Reshaping a nanobody against an NTF2 family protein

The target was a nuclear transport factor 2 family protein from Betaproteobacteria. Its site combined hydrophobic side chains on helices and strands with charged residues, many in the surrounding loops. All structures and binding effects here were predicted from modelled interfaces, not measured.

Target sequence: MGFKRDSGSSADVSLIKALVRNQFESLTWTREKEADWDGFADTFLPGASLFPAARPVKPQTVDQFVDRMKRLRAEGKLATFEETPLGCEIRVFGNVAVAFVACEMLENGSTTTRDVSAAVLVRDHDRWCIVAQAWDSETETRKIPADLAVREAQ

Starting nanobody: QVQLVESGGGSVQAGGSLRLSCAASGQTSSIFAMGWFRQAPGKEREGVAALVVGDGDTYYADSVKGRFTVSLDNAKNTVYLQMNSLKPEDTALYYCAAALEDMYAKLLVEYYDYWGQGTQVTVSA

A model of the two together, with the target as the first chain:
């Protein structure tokens, strides 16, 4: 029988970074190839809530988000999409964590945009899951924090 | 159904200013964002500026940052484009557009559902 070591938080940070990377990579698509929608949905605990940048705030389920992205692709509004994590800040306490992650999106092969996501995560059994995620866009007057604006190697 | 009518175009010398207006009518409560686009002769239509109605966030093409300002009078359903320090390369037909749904890029032509007729801006050297 083992006991939990303090290095577990460092290992948990690495696992959460991998989860976040997998979420964003799952949202990559082309005209010919759909995103990995199941892979995207699997990063969330069932019943998770999403809070897009739009105002007034309208919470979405994961299924509502996926259906909307599928429609944007099918209508040609967002024919290609690539989402890449930049820097992140993660704090872990036992089976609870928060992540603050900057992302870069390439839209239709030509337009780059950036945002910051805030996520609440829980560890259930042997894996981390997102239970809530909110985000807002970079603008001319609201820039990505400098410490999040560069890609992290790990 | 949304209708968009632009006004305020005209001719001006380099360094001058113009203010464009775009009045929206119809089902305006469904509008998520309003955008300004332009098309110069021989070029593709390009995004200039956009404003998200719900939070007032604004987005600008690099070529106009610091010179152009988009704003909204929500009570009148009218979006404005204040264009300062105009250059000959700003010469184009300027279009107002409305988008009904949120999307990450606010300056993509594909994002916008309704379009105005356009108003001409001509900047002489």
């Amino acid at each position: 029988m083992g006991f939990k070591r303090d290095s577990g938080s460092s290992a948990d940070v690495s696992l959460i970074k991998a989860l976040v990377r997998n979420q964003f990579e799952s949202l990559t698509w082309t005209r010919e190839k759909e995103a990995d929608w199941d892979g995207f949905a699997d990063t969330f605990l069932p019943g998770a809530s999403l809070f897009p940048a739009a105002r007034p705030v309208k919470p979405q389920t994961v299924d509502q988000f996926v259906d909307r992205m599928k429609r944007l692709r099918a209508e040609g509004k967002l024919a290609t999409f690539e989402e890449t994590p930049l820097g992140c800040e993660i704090r872990v306490f036992g089976n609870v964590a928060v992540a603050f992650v900057a992302c870069e999106m390439l839209e239709n092969g030509s337009t780059t945009t950036r945002d910051v996501s805030a996520a609440v995560l829980v560890r259930d059994h042997d894996r981390w899951c997102i239970v809530a995620q909110a985000w807002d866009s970079e603008t001319e007057t609201r820039k990505i924090p400098a410490d999040l604006a560069v890609r992290e190697a790990q | 159904q949304v209708q968009l009518v632009e006004s305020g175009g005209g001719s001006v010398q380099a360094g001058g200013s113009l203010r464009l207006s775009c009045a929206a009518s119809g089902q305006t409560s469904s509008i998520f964002a309003m955008g300004w686009f332009r098309q110069a002769p021989g070029k593709e239509r390009e995004g200039v500026a956009a404003l998200v109605v719900g939070d007032g966030d604004t987005y600008y093409a690099d070529s106009v940052k610091g010179r152009f300002t988009v704003s909204l009078d929500n009570a009148k359903n009218t979006v404005y484009l204040q264009m300062n320090s105009l250059k000959p390369e700003d010469t184009a037909l300027y279009y107002c557009a409305a988008a009904l749904e949120d999307m990450y890029a606010k300056l993509l032509v594909e994002y916008y559902d309704y379009w105005g007729q356009g108003t001409q801006v001509t900047v002489s050297a």

Numbering runs sequentially along each chain, not by an antibody scheme. Each step modified the incumbent, the best design up to then.

The first step was Y104W in CDR3, where the tyrosine lay against the target's F81 and M105. The mutant's predicted binding was enhanced, and it became the incumbent. Tryptophan also reached the target's F65, M69 and L78 and hydrogen-bonded to its D115, while binder Y111 gained contacts. The larger ring probably filled a hydrophobic pocket more fully while offering a donor to the aspartate.

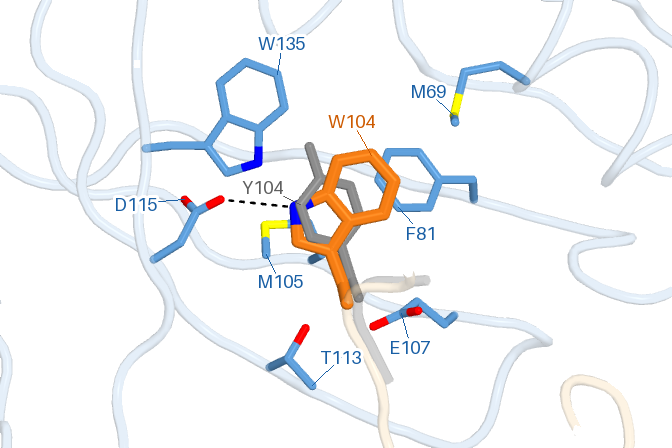
Y104W beside target M69, F81, M105 and D115, with the old side chain gray, the new one orange and target residues blue. Only one of the repeated predictions is pictured each time, with dashes for its possible hydrogen bonds; the text goes by what most predictions agree on, which may be fewer bonds.

Next came D55Y and D57L in CDR2, with L108I in CDR3. Both aspartates sat near the target's like-charged D136; D55 touched its R55, and D57 met T139 and paired with R142. Binder L108 rested on target E107, N108 and T111. The computed verdict was a large loss. No reliable pose emerged, leaving the cause open.

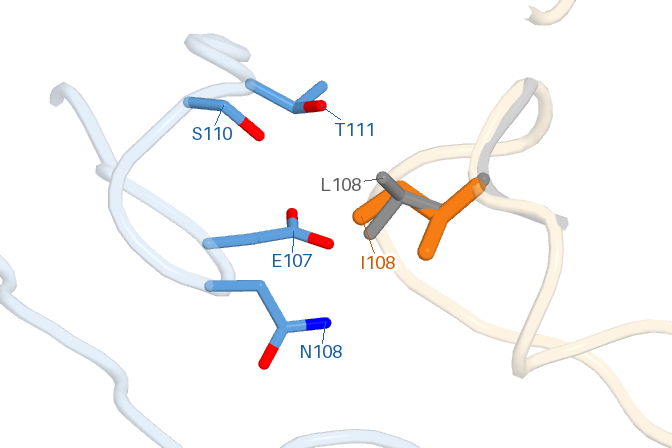
L108I near target E107, N108 and T111.

Another step combined D57T, at that R142 salt bridge, with E110Y and Y111L in CDR3. Both CDR3 residues had touched the target's K77, and Y111 also met its L78 and hydrogen-bonded to E107. It would seem this left predicted affinity far lower. The complex could not be modelled confidently, though leucine cannot supply tyrosine's hydrogen bond.

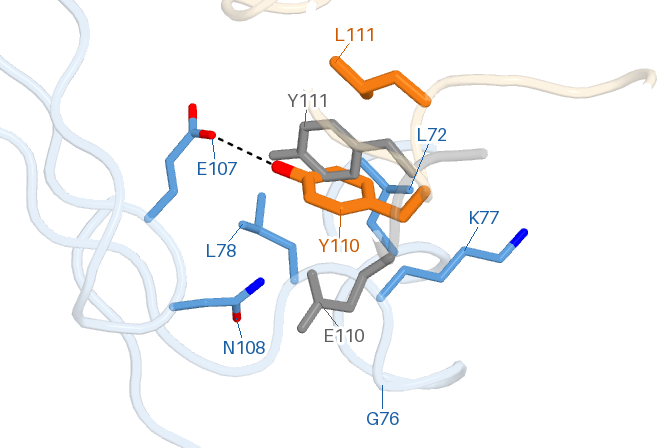
E110Y and Y111L near target K77, L78 and E107.

T58A altered a CDR2 residue that grazed target T139, while L108Y and Y111P revisited the contacts around target E107. Relative to the incumbent, the trio was predicted to be strongly detrimental. The pose was uncertain; proline may have strained the loop, but its effect was not isolated.

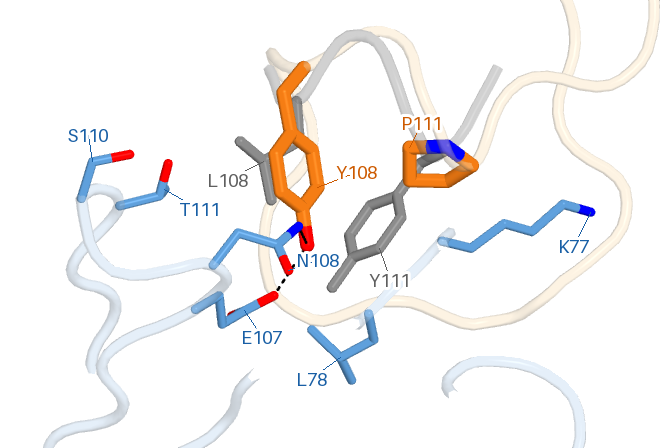
L108Y and Y111P near target K77, E107 and N108.

D57N, D102S and W104I then changed the R142 partner, a CDR3 aspartate contacting target A54 and R68, and the pocket tryptophan. Predicted binding was greatly diminished. There was no dependable pose, although isoleucine would offer the pocket less surface and no side-chain donor.

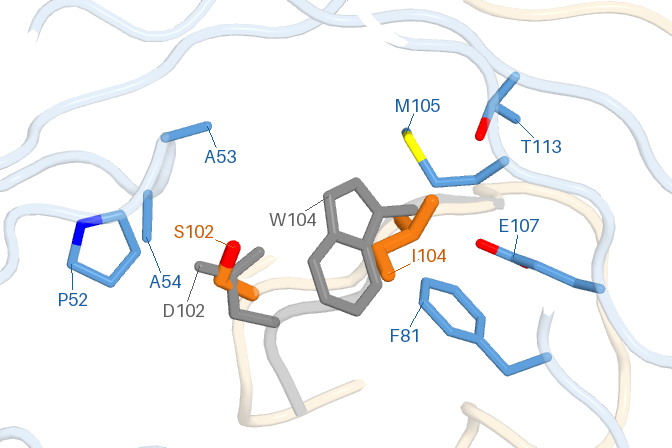
W104I and D102S near target A54, F81 and M105.

V52A, at a CDR2 position without steady target contact, came with L108Q and E110V, whose old side chains lay against target T111 and K77 respectively. The computed verdict was a large gain, and all three were carried forward. Binder Q108 hydrogen-bonded to the target's N108, T111 and E107 backbone, V110 still leaned on K77, and A52 remained out of contact. An amide plausibly suited this polar edge better than leucine, though the three share the credit.

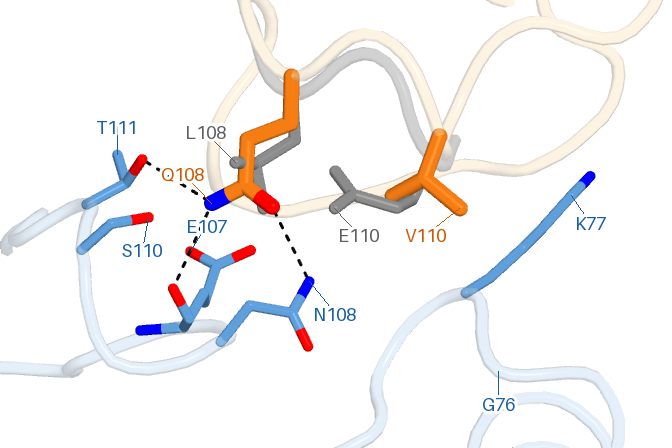
L108Q and E110V near target K77, E107, N108 and T111.

The next step made D55V beside target R55, plus A105T and D113N in CDR3. A105 had touched target T111 and bonded through its backbone to E107; D113 had formed a salt bridge with K77. Modelled affinity appeared to end up far lower. V55 and T105 kept similar contacts, but N113 only brushed the lysine, making the lost charge pair a reasonable suspect.

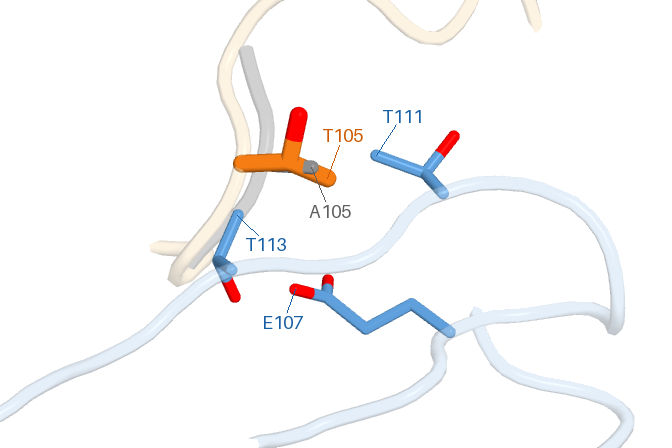
A105T near target E107, T111 and T113.

D102Q was then tried alone, where aspartate touched target A54 and made a backbone hydrogen bond to R68. It was predicted to be strongly detrimental to binding. With no trustworthy pose, the contacts offered no explanation.

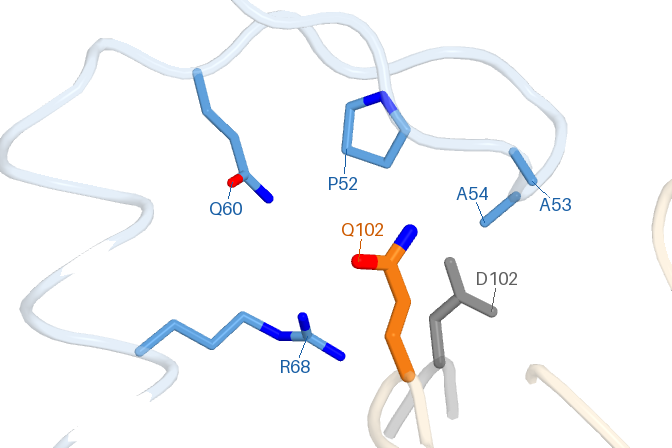
D102Q laid onto the earlier design's pose, near target A54 and R68.

D102Q returned with M103Y and A105S. The methionine had lain against target L72 and L78, and the alanine beside E107 and T111. This mutant's predicted binding was enhanced, making it the incumbent. Q102 hydrogen-bonded to the target's A54 backbone and lay against R68, Y103 met L72 and K77, and S105 added a hydrogen bond to E107, although binder Q108 lost touch with T111. Since glutamine had fared badly alone, its effect apparently depended on one or both neighbouring substitutions.

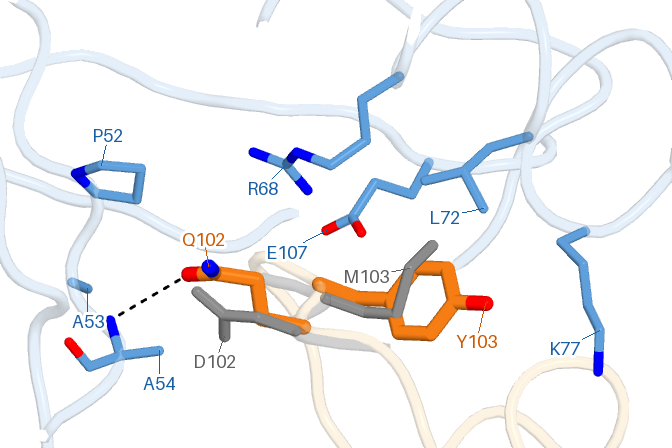
D102Q and M103Y near target A54, R68, L72 and K77.

D57T was next tested singly, replacing the aspartate that lay between the target's D136 and R142 and touched T139. The computed verdict was roughly neutral, and the incumbent stayed. Threonine kept the T139 contact but lost both the salt bridge and the like-charge encounter, which may have offset each other.

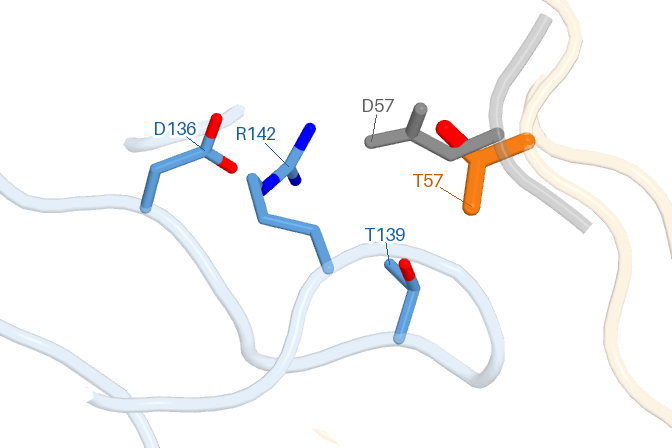
D57T near target D136, T139 and R142.

F32Y changed a CDR1 contact with target A54. It came with Y103R, at the ring against target L72 and K77, and Q108L, at the amide bonded to target E107 and N108. Together they seemed to leave predicted affinity much lower. The pose shifted: Y32 and R103 had no steady contacts, L108 made no hydrogen bonds, and binder E101 lost its salt bridge to R68. Arginine may have been unwelcome beside a lysine.

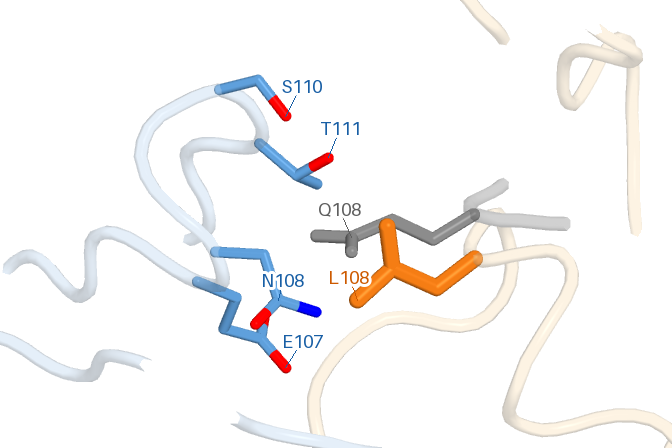
Q108L near target E107, N108 and T111.

S105D replaced the serine hydrogen-bonded to target E107. Against the incumbent, it was expected to be highly detrimental. No confident pose resulted, but putting one carboxylate beside another, in place of a donor, probably caused repulsion.

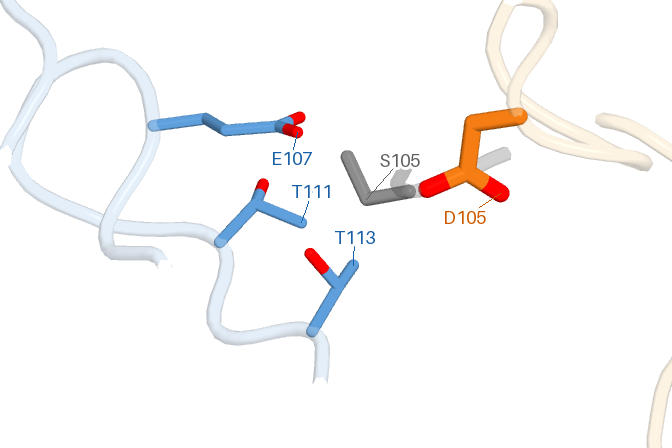
S105D near target E107, T111 and T113.

G54K, at a CDR2 glycine skimming target R55, was combined with D57S at the R142 contact and Y103S at the L72 and K77 contact. Modelled binding was sharply diminished. The nanobody took a different pose, with K54 and S57 disengaged and S103 against target A53. Added positive charge near arginine or loss of the ring could have contributed.

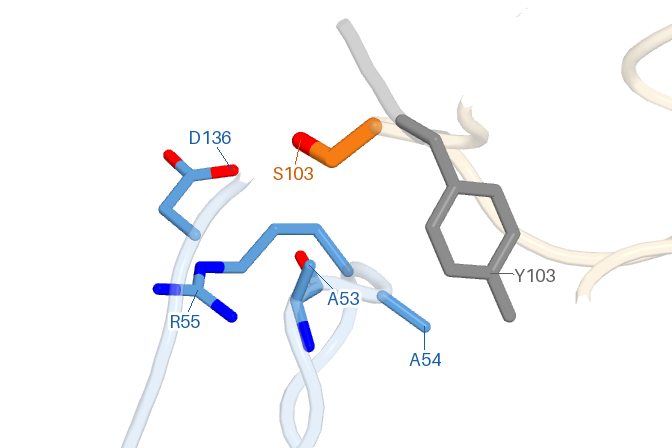
Y103S near target A53, A54 and R55, with the old binder laid onto the new pose.

Y103F, W104F and Q108L removed polar groups from residues facing target K77, D115 and N108 respectively. The computed verdict was a large loss. F103 retained only L72, F104 lost the target's F65, M105 and D115, and L108 merely rested on T111. Binder S105 also lost a bond to E107, suggesting that hydrophobic contact could not replace the polar network.

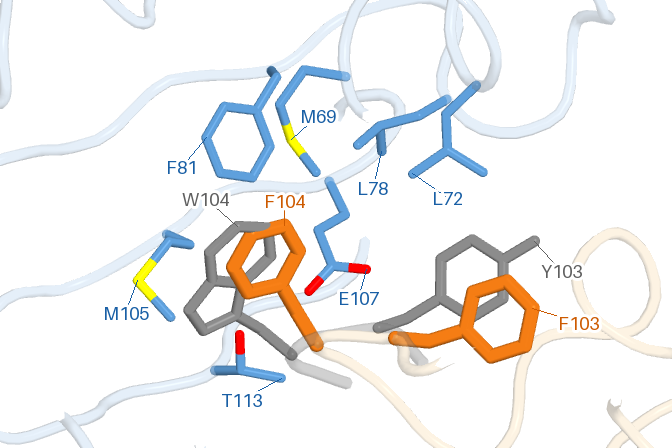
W104F and Y103F near target M69, L72, F81 and M105.

F32D and Q102L changed two residues touching target A54, alongside Y112L at a CDR3 position barely reaching K77. Predicted affinity appeared to be left far lower. The pose was unreliable, though leucine would lack glutamine's hydrogen-bonding amide.

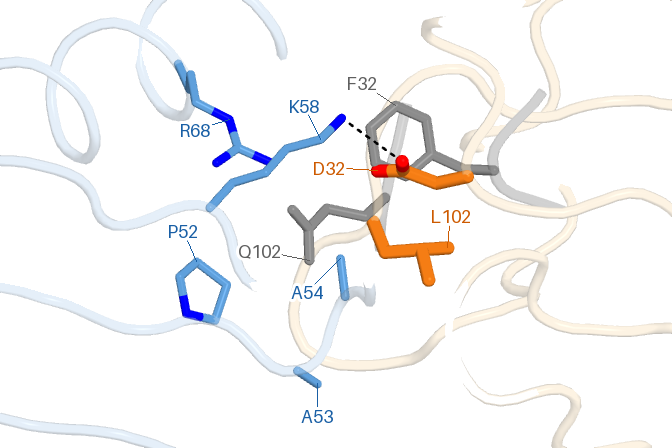
Q102L and F32D near target P52, A53, A54 and R68.

E101F replaced a CDR3 glutamate that touched target L72 and formed salt bridges with R68 and R71. It was predicted to be severely detrimental. No convincing pose was found, but the two arginines most likely needed an acidic partner.

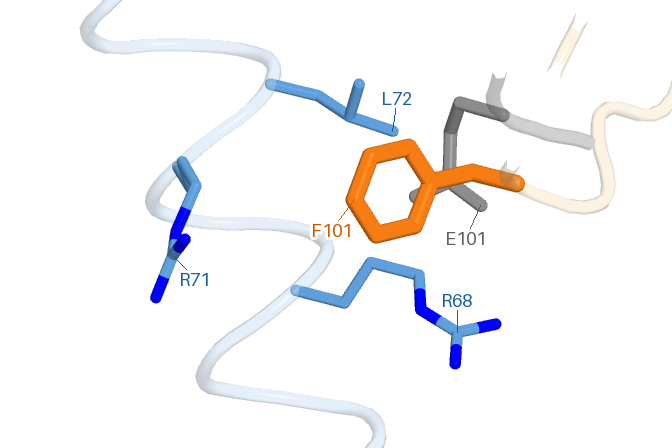
E101F near target R68, R71 and L72.

W104Y, S105N and D113W changed the pocket residue and the partners of target E107 and K77. The mutant's predicted binding was greatly diminished. In a different pose, Y104 moved to the target's E138, T139 and E140, N105 to T113, and W113 to R68. Altering three anchors together probably undid the original fit.

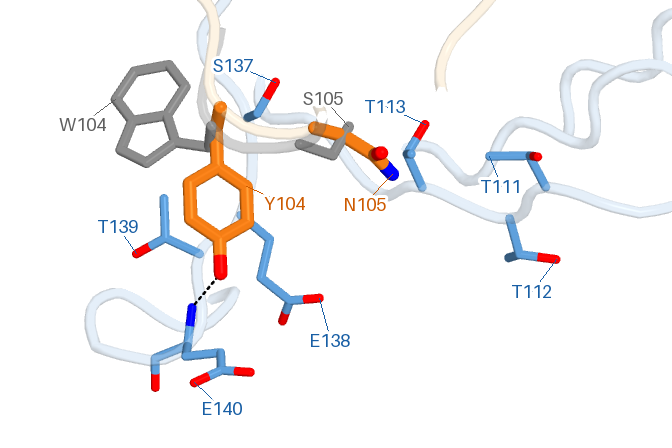
W104Y and S105N near target T113, E138, T139 and E140, with the old binder laid onto the new pose.

The best design overall carried V52A, D102Q, M103Y, Y104W, A105S, L108Q and E110V. It had a confidently modelled interface and was predicted to bind far better than the start.

Final nanobody: QVQLVESGGGSVQAGGSLRLSCAASGQTSSIFAMGWFRQAPGKEREGVAALAVGDGDTYYADSVKGRFTVSLDNAKNTVYLQMNSLKPEDTALYYCAAALEQYWSKLQVVYYDYWGQGTQVTVSA

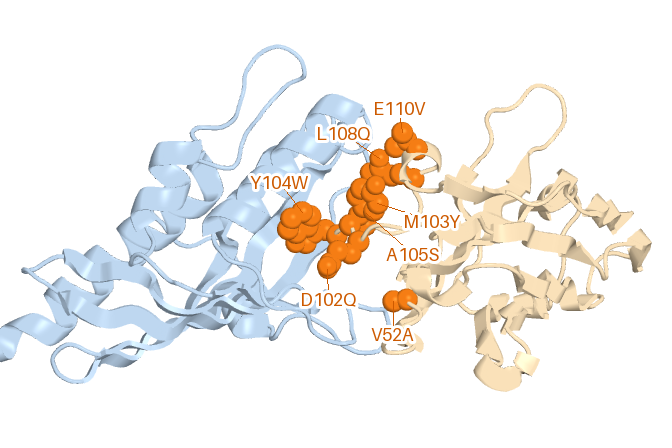
The final complex, with the target pale blue, the binder pale orange and side chains differing from the start as orange spheres.

The predictions favor an interface carried by CDR3: tryptophan at binder position 104 for the hydrophobic pocket and target D115, and glutamate at 101 for target R68 and R71. With less certainty, they favor an acid at 113 and tyrosine at 103 beside target K77, and hydrogen-bonding side chains at 105, 108 and 111 around target E107. Glutamine at 102 was favored only together with Y103 and S105, while 57 tolerated threonine. They argue against an acid at 105, a hydrophobic ring at 101, smaller residues at 104, and stripping polar groups from around the pocket.